The target is the LCCL domain of mouse cysteine-rich secretory protein LCCL domain-containing 2. Its binding site combines a largely hydrophobic pocket, an adjoining strand that offers backbone hydrogen bonds, and loops bearing aromatic and aliphatic side chains.

Target sequence: MTQVVHCDTKMKDSCKGSTCNRYQCPAGCLSNKAKVFGSLFYESSSSICRAAIHYGVIDDRGGLVDVTRNGMVPFFVKSQKNGMESLSKYKPSSSF

The starting design, a 63-residue minibinder: DVSEEAAEEAAELVEELYERVKGRGAKEYARRIIRRRLKGNPEAKRLALYLYRNPRPSFRRHQ

Computed backbone of the complex, before any changes:
Amino acid sequence: MTQVVHCDTKMKDSCKGSTCNRYQCPAGCLSNKAKVFGSLFYESSSSICRAAIHYGVIDDRGGLVDVTRNGMVPFFVKSQKNGMESLSKYKPSSSF
Amino acid sequence: DVSEEAAEEAAELVEELYERVKGRGAKEYARRIIRRRLKGNPEAKRLALYLYRNPRPSFRRHQ
Repeated sequence: MTQVVHCDTKMKDSCKGSTCNRYQCPAGCLSNKAKVFGSLFYESSSSICRAAIHYGVIDDRGGLVDVTRNGMVPFFVKSQKNGMESLSKYKPSSSF
Repeated sequence: DVSEEAAEEAAELVEELYERVKGRGAKEYARRIIRRRLKGNPEAKRLALYLYRNPRPSFRRHQ
């Protein structure tokens, strides 16, 4: 089912039991300051909606996003995309 | 521990390949490019070969 989230909702904090693959993101998340780690695949403490803008599946107007999950990934490398710079993380961490 | 420089080089190439290499056989072709372009950097090559399609992109796009 679709979960309604905020610009700063982290992936790791969003799921409440069952399959959590679809999210409704509000408008205005480009100006939010929540962190995003990675590029293409993102670390689970990243903001869902800001990661979605960085990836390019939505823009600052928000919208529905569909997420995959990867499990553990050995590192995440930053990039500049779609008006946003993400952060690197050089430790194995959970990914979506 | 991974070298940050090797990880950055690998990630840059993997992202380029996701953007530019599409269609049937894309994985096989992309892996061949990785082996050729990173021939002189074994650590970056190993990381790029792992990263290409091992973690899937986090979001589904409309095709």

The binder's first and third helices lie against target L40, F41, P74, F75, V77 and Y90. Its C-terminal tail follows target D66 to T68 and places binder F59 in the pocket. Each step mutates the reference, meaning the best design so far, and mutation names always refer to the binder. All structures and effects on binding are computed predictions, not measurements.

## Step 1: E15L+P57R+S58I

The binder with E15L+P57R+S58I is predicted to underperform the reference. In the starting design, binder E15 forms a salt bridge with target K81, binder P57 rests on target Y55, and binder S58 hydrogen-bonds to the backbone of target Y42 and F96. Leucine and isoleucine cannot supply those polar side-chain interactions, which may explain the loss, but the variant cannot be placed reliably on the target.

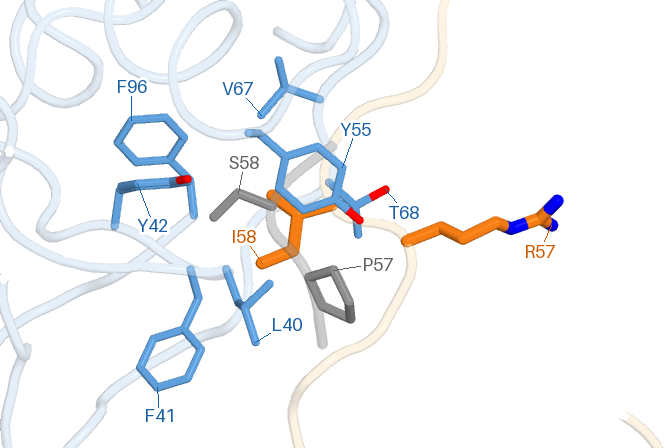
S58I and P57R near target L40, Y42, Y55 and F96, with old side chains in gray, new ones in orange and target residues in blue. Dashes in these pictures mark polar contacts in a single prediction; the discussion ignores those that don't recur across predictions.

## Step 2: E4K+E12K+N41F

The computed affinity of the E4K+E12K+N41F variant, set against the reference, comes out about even. Binder residue 4 lies against target Y90 with either charge, suggesting that the contact uses the side chain's hydrocarbon portion. Binder positions 12 and 41 make no lasting target contact before or after. The mutations are not kept.

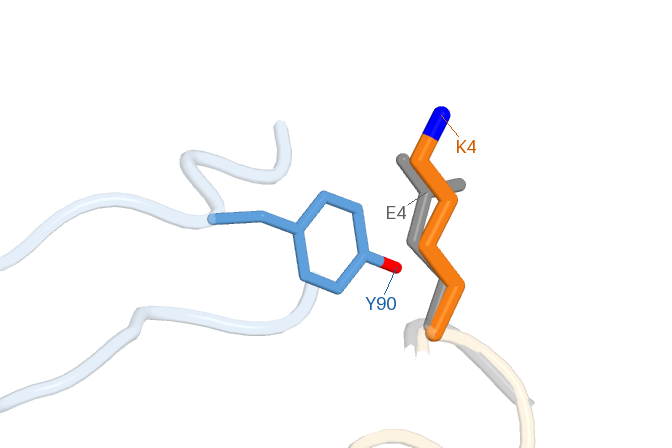
E4K beside target Y90.

## Step 3: L51A+S58V

The L51A+S58V mutations severely compromise predicted affinity. Binder L51, in the third helix, normally meets target F41 and F75, and alanine has much less surface to offer these rings. Valine replaces the hydroxyl of binder S58 with a branched, nonpolar shape. Either change could be responsible, and no dependable bound structure emerges.

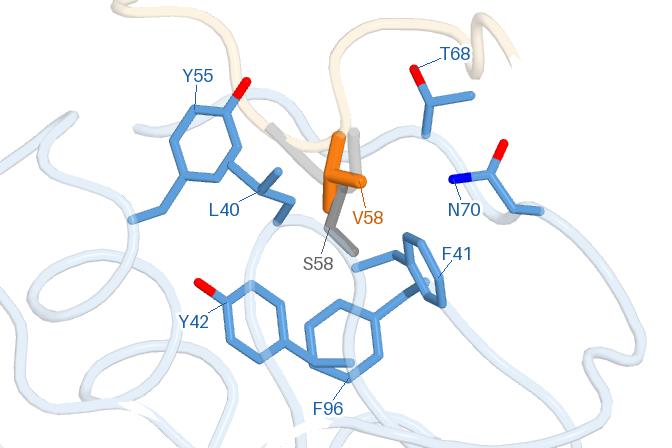
S58V among target L40, Y42, T68 and F96.

## Step 4: E4W+E15S

Modelled engagement of the target by the E4W+E15S variant wanes sharply. Both mutations are in the first helix. Tryptophan adds bulk where the binder meets target Y90, while serine lacks the charge and reach that pair binder E15 with target K81. The new contacts are uncertain, so these remain possible causes only.

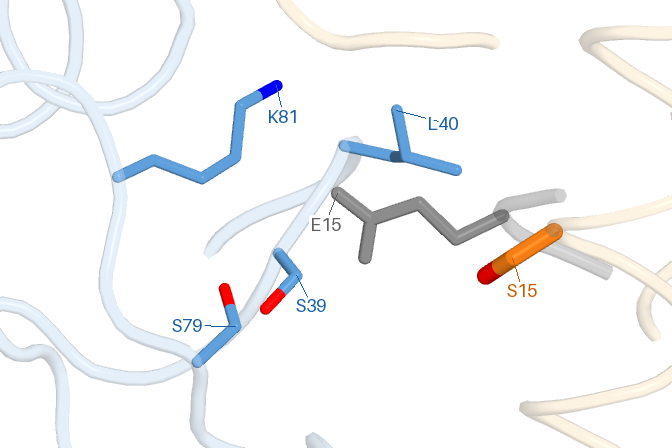
E15S near target S39, L40 and K81.

## Step 5: E15F+R61L

Variant E15F+R61L is predicted to be affinity-lowering. Binder F15 lies against target S39, L40 and V77, but gives up the hydrogen bond to S39 and the salt bridge to K81. In the tail, binder L61 only grazes target V57, whereas arginine hydrogen-bonds to the backbone of target Y55. The new contacts apparently fail to repay the lost polar ones.

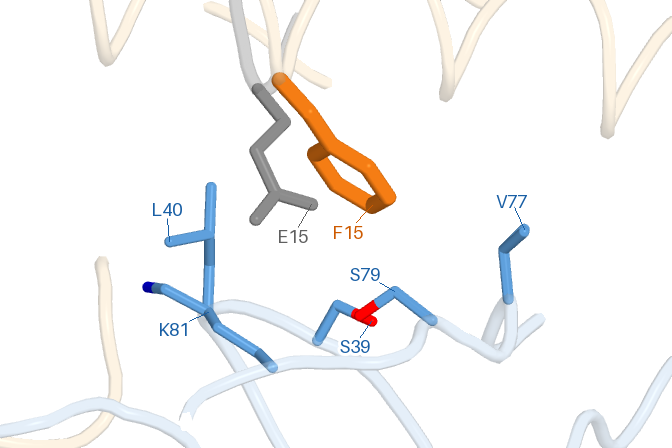
E15F with target S39, L40, V77 and K81.

## Step 6: A7V+L47W

With A7V+L47W, expected affinity for the target worsens greatly. Binder A7 and L47 approach target F75 from the first and third helices, respectively. Enlarging both may leave too little room for that ring, although the model gives no trustworthy arrangement in which to check this.

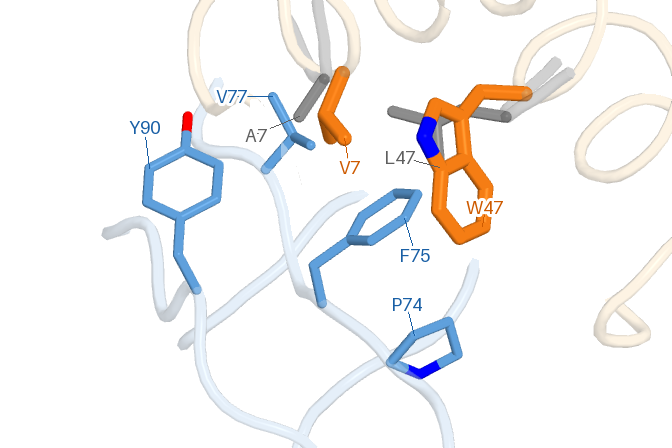
A7V and L47W around target P74, F75, V77 and Y90.

## Step 7: E8S+P55W

The binder with E8S+P55W underperforms the reference in the prediction. Binder E8 touches target V77 and hydrogen-bonds to target Y90, while binder P55, early in the tail, sits on target F41. Serine may be too short for the first role, or tryptophan too large for the second. How the variant docks is unresolved.

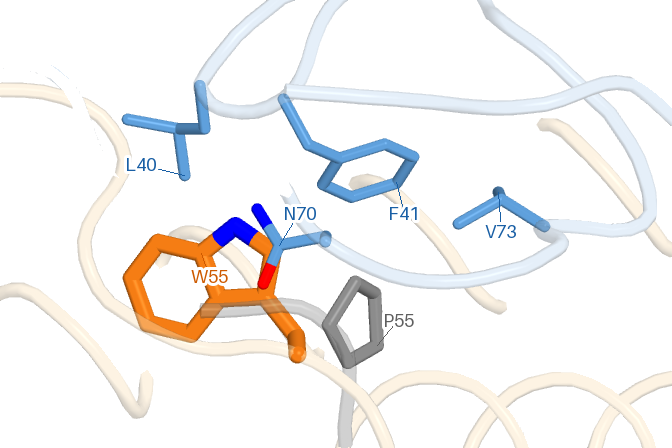
P55W near target L40, F41, N70 and V73.

## Step 8: A7M+F59R

The predicted affinity of the A7M+F59R variant comes out far behind that of the reference. Binder F59 fills the pocket formed by target Y42, A51, A52, Y55, V57, V65, V67 and F96. Burying a charged arginine there would probably be costly, and methionine at binder position 7 may also crowd target F75. The variant has no well-defined binding mode.

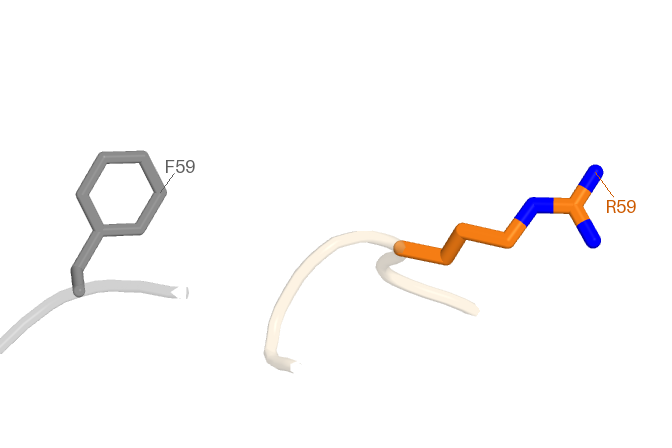
F59R, with the old binder laid onto the new pose and no target residue close enough to be drawn.

## Step 9: R56L+S58L

The R56L+S58L mutations strongly compromise computed affinity. Binder R56 hydrogen-bonds to target N70 through its backbone, which leucine could also do. Binder S58 uses its side-chain hydroxyl as well, and leucine has no equivalent. S58L is therefore the likelier cause, though the variant's own contacts cannot be established.

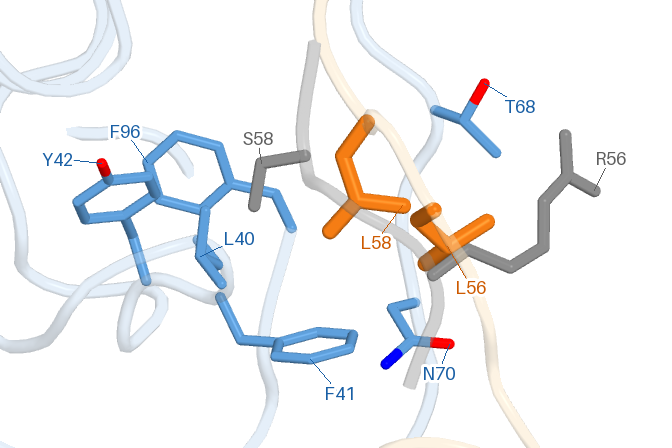
S58L and R56L near target Y42, T68, N70 and F96.

## Step 10: E8R+A11Q

Predicted engagement of the target by the E8R+A11Q variant intensifies. Binder Q11 keeps alanine's contact with target V77 and adds a hydrogen bond to the backbone of target S39. Binder R8 loses glutamate's hydrogen bond and only brushes target V77 and Y90, while binder P55 gains contact with target V73. The contributions of the mutations cannot be separated, and both enter the reference.

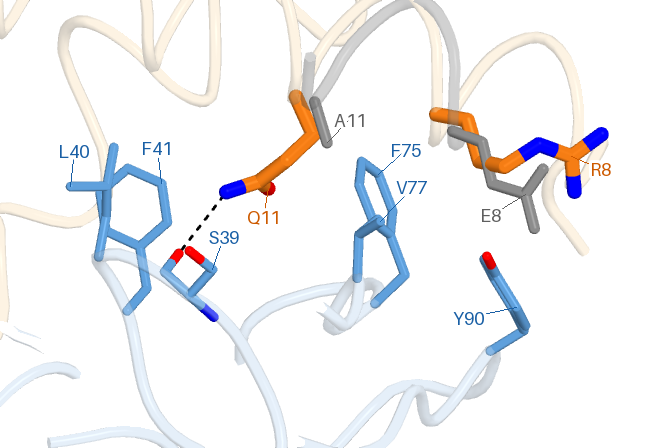
A11Q and E8R with target S39, V77 and Y90.

## Step 11: E4K+P55V

Variant E4K+P55V is modelled as affinity-enhancing. Binder K4 stays on target Y90. Binder V55 retains proline's contacts with target F41 and V73, and binder Q11 now reaches F41 too. Since E4K belongs to a neutral combination in step 2, valine is the more plausible contributor, perhaps by pairing compact hydrophobic packing with a less constrained backbone. Both mutations are carried forward.

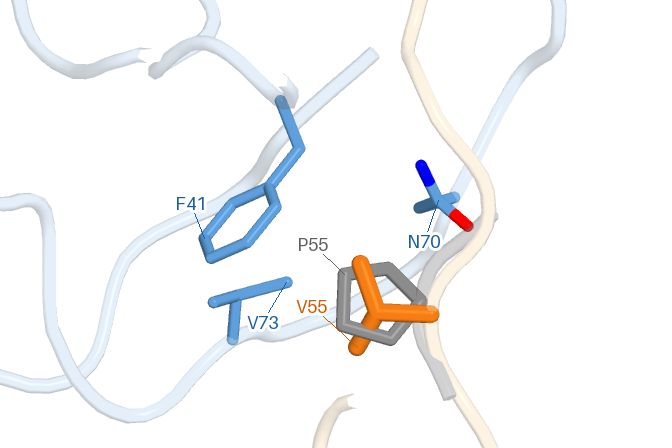
P55V beside target F41, N70 and V73.

## Step 12: Q11E+S58Y

With Q11E+S58Y, predicted affinity worsens greatly. Binder Y58 merely lies against target T68, and serine's hydrogen bonds to target L40, Y42, T68 and F96 are gone. The ring seems too large for serine's niche. Binder E11 still touches target F41 and V77 but loses the bond to the S39 backbone, consistent with a carboxylate having no hydrogen to donate.

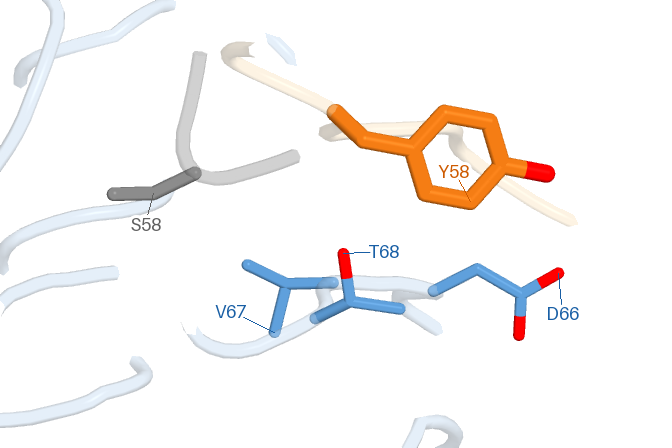
S58Y near target D66, V67 and T68, with the old binder laid onto the new pose.

## Step 13: Y18V+Y50L+S58F

The binder with Y18V+Y50L+S58F is expected to underperform the reference by a wide margin. Binder V18 and L50 preserve the tyrosines' contacts with target L40 and P74, respectively. Binder F58 settles against target L40, F41, N70 and F96, but of serine's hydrogen bonds it keeps only the backbone pairing with target T68. Hydrophobic contact again appears a poor substitute for that network, although the smaller helix residues may share the cost.

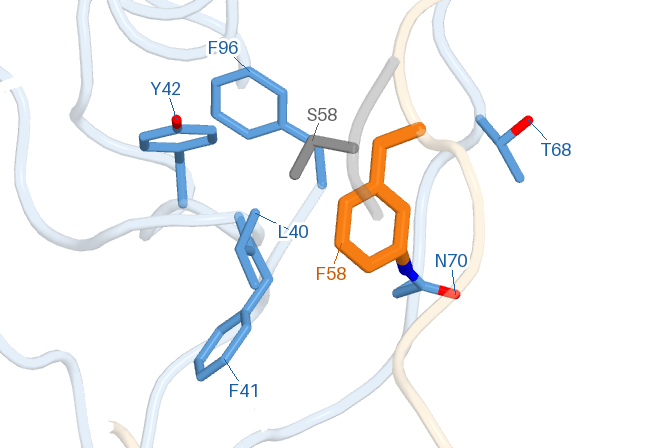
S58F among target L40, F41, T68, N70 and F96.

## Step 14: A7I+Q11L

The modelled affinity of the A7I+Q11L variant, set against the reference, comes out far behind. Binder I7 still meets target F75 and Y90, and binder L11 meets target F41 and V77 without glutamine's hydrogen bond. Elsewhere, binder V2, E15 and Y18 lose interactions with target F75, S39 and L40, respectively. Such scattered losses suggest that the branched side chains disturb the seating of the whole first helix.

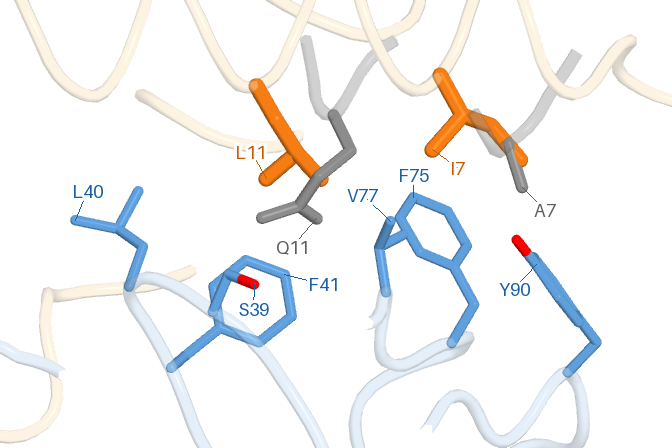
Q11L and A7I with target S39, F41, F75, V77 and Y90.

## Step 15: E15L+Y18L

The E15L+Y18L mutations heavily compromise predicted affinity. Binder L15 touches target S39, L40 and F41 but forms neither glutamate's hydrogen bond nor its salt bridge. Binder L18 no longer holds contact with target L40. As in step 5, a nonpolar side chain seems ill suited to binder position 15, though the loss at position 18 may add to the effect.

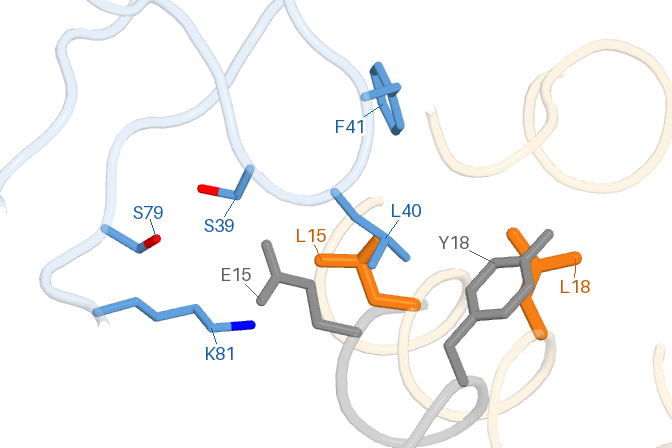
E15L and Y18L near target S39, L40, F41 and K81.

## Step 16: D1G+Y29A

Computed engagement of the target by the D1G+Y29A variant intensifies slightly. Binder position 1 is at the N terminus and position 29 is in the second helix. Neither touches the target consistently before or after mutation, so the contacts do not explain this small gain. The variant becomes the reference.

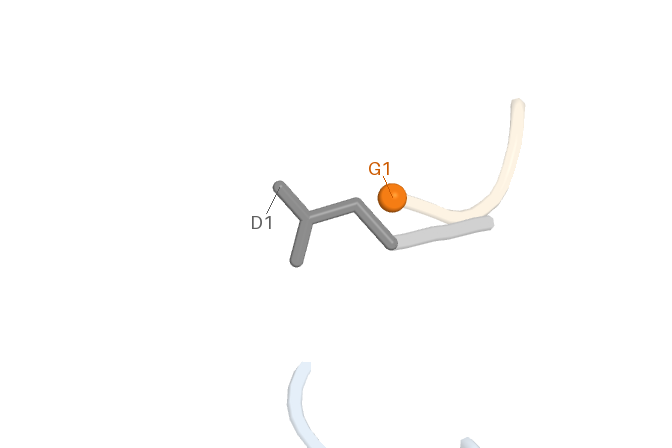
D1G, with no target residue close enough to be drawn.

## Step 17: Q11A+Y18H+K45A

Variant Q11A+Y18H+K45A is predicted to be mildly affinity-enhancing. Binder position 11 returns to alanine, keeping its contact with target V77 but giving up those with F41 and the S39 backbone. Binder H18 takes tyrosine's place on target L40, and binder position 45, in the third helix, remains out of steady contact. The gain has no evident source in these contacts, but glutamine's hydrogen bond appears dispensable. All three mutations are kept.

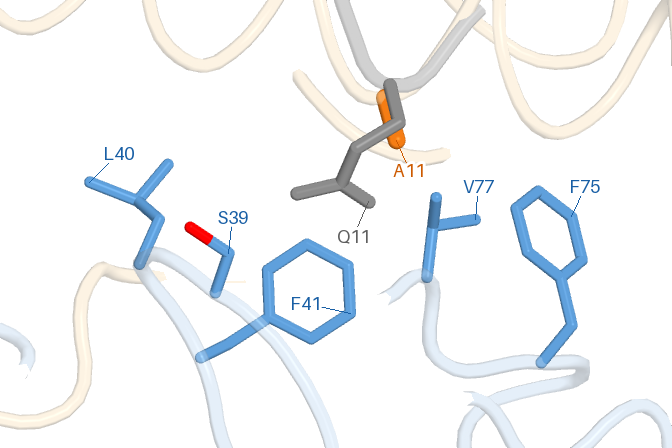
Q11A near target S39, F41 and V77.

## Step 18: R56L+R60V

With R56L+R60V, expected affinity is roughly maintained. Binder L56 loses arginine's hydrogen bond to the backbone of target R69 but keeps its own backbone bond to target N70. Binder V60 likewise preserves the backbone pairing with target D66. These positions seem to act mainly through the main chain, which strengthens the case against S58L in step 9. The reference is unchanged.

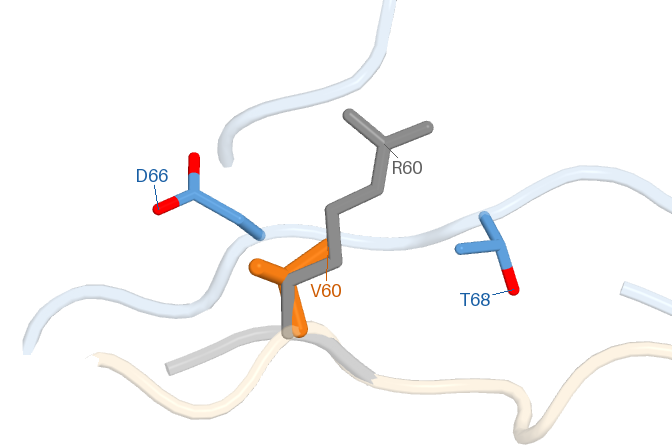
R60V beside target D66 and T68.

## Step 19: F59Y+R60N

The binder with F59Y+R60N roughly matches the reference in predicted affinity. Binder Y59 fills the same pocket as phenylalanine and adds hydrogen bonds to the backbone of target I48 and A52, while binder N60 stays paired with target D66. However, binder P57 and S58 each lose a hydrogen bond to target T68, as does binder H62 to target D66. Gains and losses may cancel, and the mutations are not adopted.

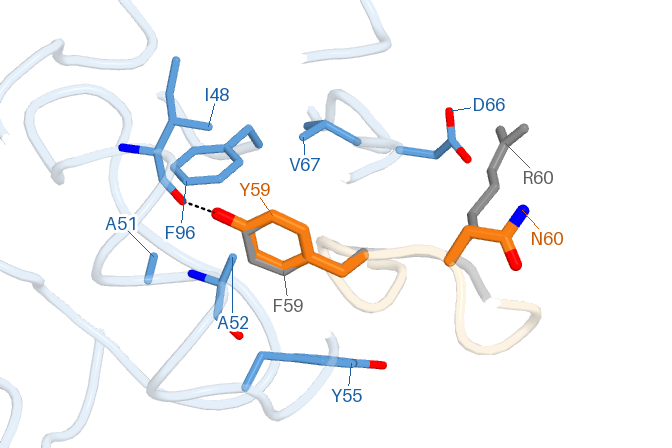
F59Y and R60N with target I48, A52, Y55, D66 and F96.

## The final design and what the target favors

The best design is the reference established in step 17, which is predicted to bind far better than the starting design. It carries D1G+E4K+E8R+Y18H+Y29A+K45A+P55V, with position 11 back at its original alanine.

Final sequence: GVSKEAAREAAELVEELHERVKGRGAKEAARRIIRRRLKGNPEAARLALYLYRNVRPSFRRHQ

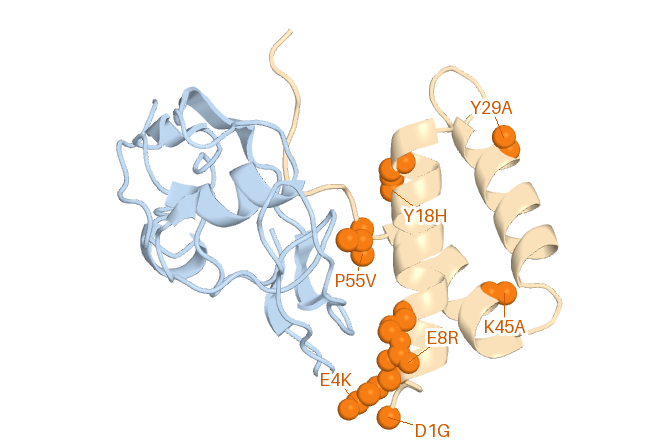
The whole final complex, with the target in pale blue, the binder in pale orange and side chains that differ from the start as orange spheres.

The predictions favor a binder tail anchored by a small polar residue next to an aromatic one. Serine at binder position 58 hydrogen-bonds to the target backbone, and every variant with a larger aliphatic or aromatic residue there fares worse. Binder position 59 fills the pocket as phenylalanine or tyrosine, whereas the variant with arginine fares much worse. Binder positions 56 and 60 bond through their backbones and tolerate other side chains. At binder position 55, the favored design sets a compact valine against target F41 and V73.

On the binder's helices, the predictions favor alanine at position 7 and leucines at 47 and 51 around target F75, along with glutamate at 15 facing target S39 and K81. Alanine or glutamine serves at binder position 11, and tyrosine or histidine at 18 covers target L40. Because every step combines mutations, these preferences are inferences from the overall pattern. That pattern argues most consistently against adding bulk at binder positions 7 and 58, and against trading the polar interactions of binder E15 and S58 for hydrophobic surface.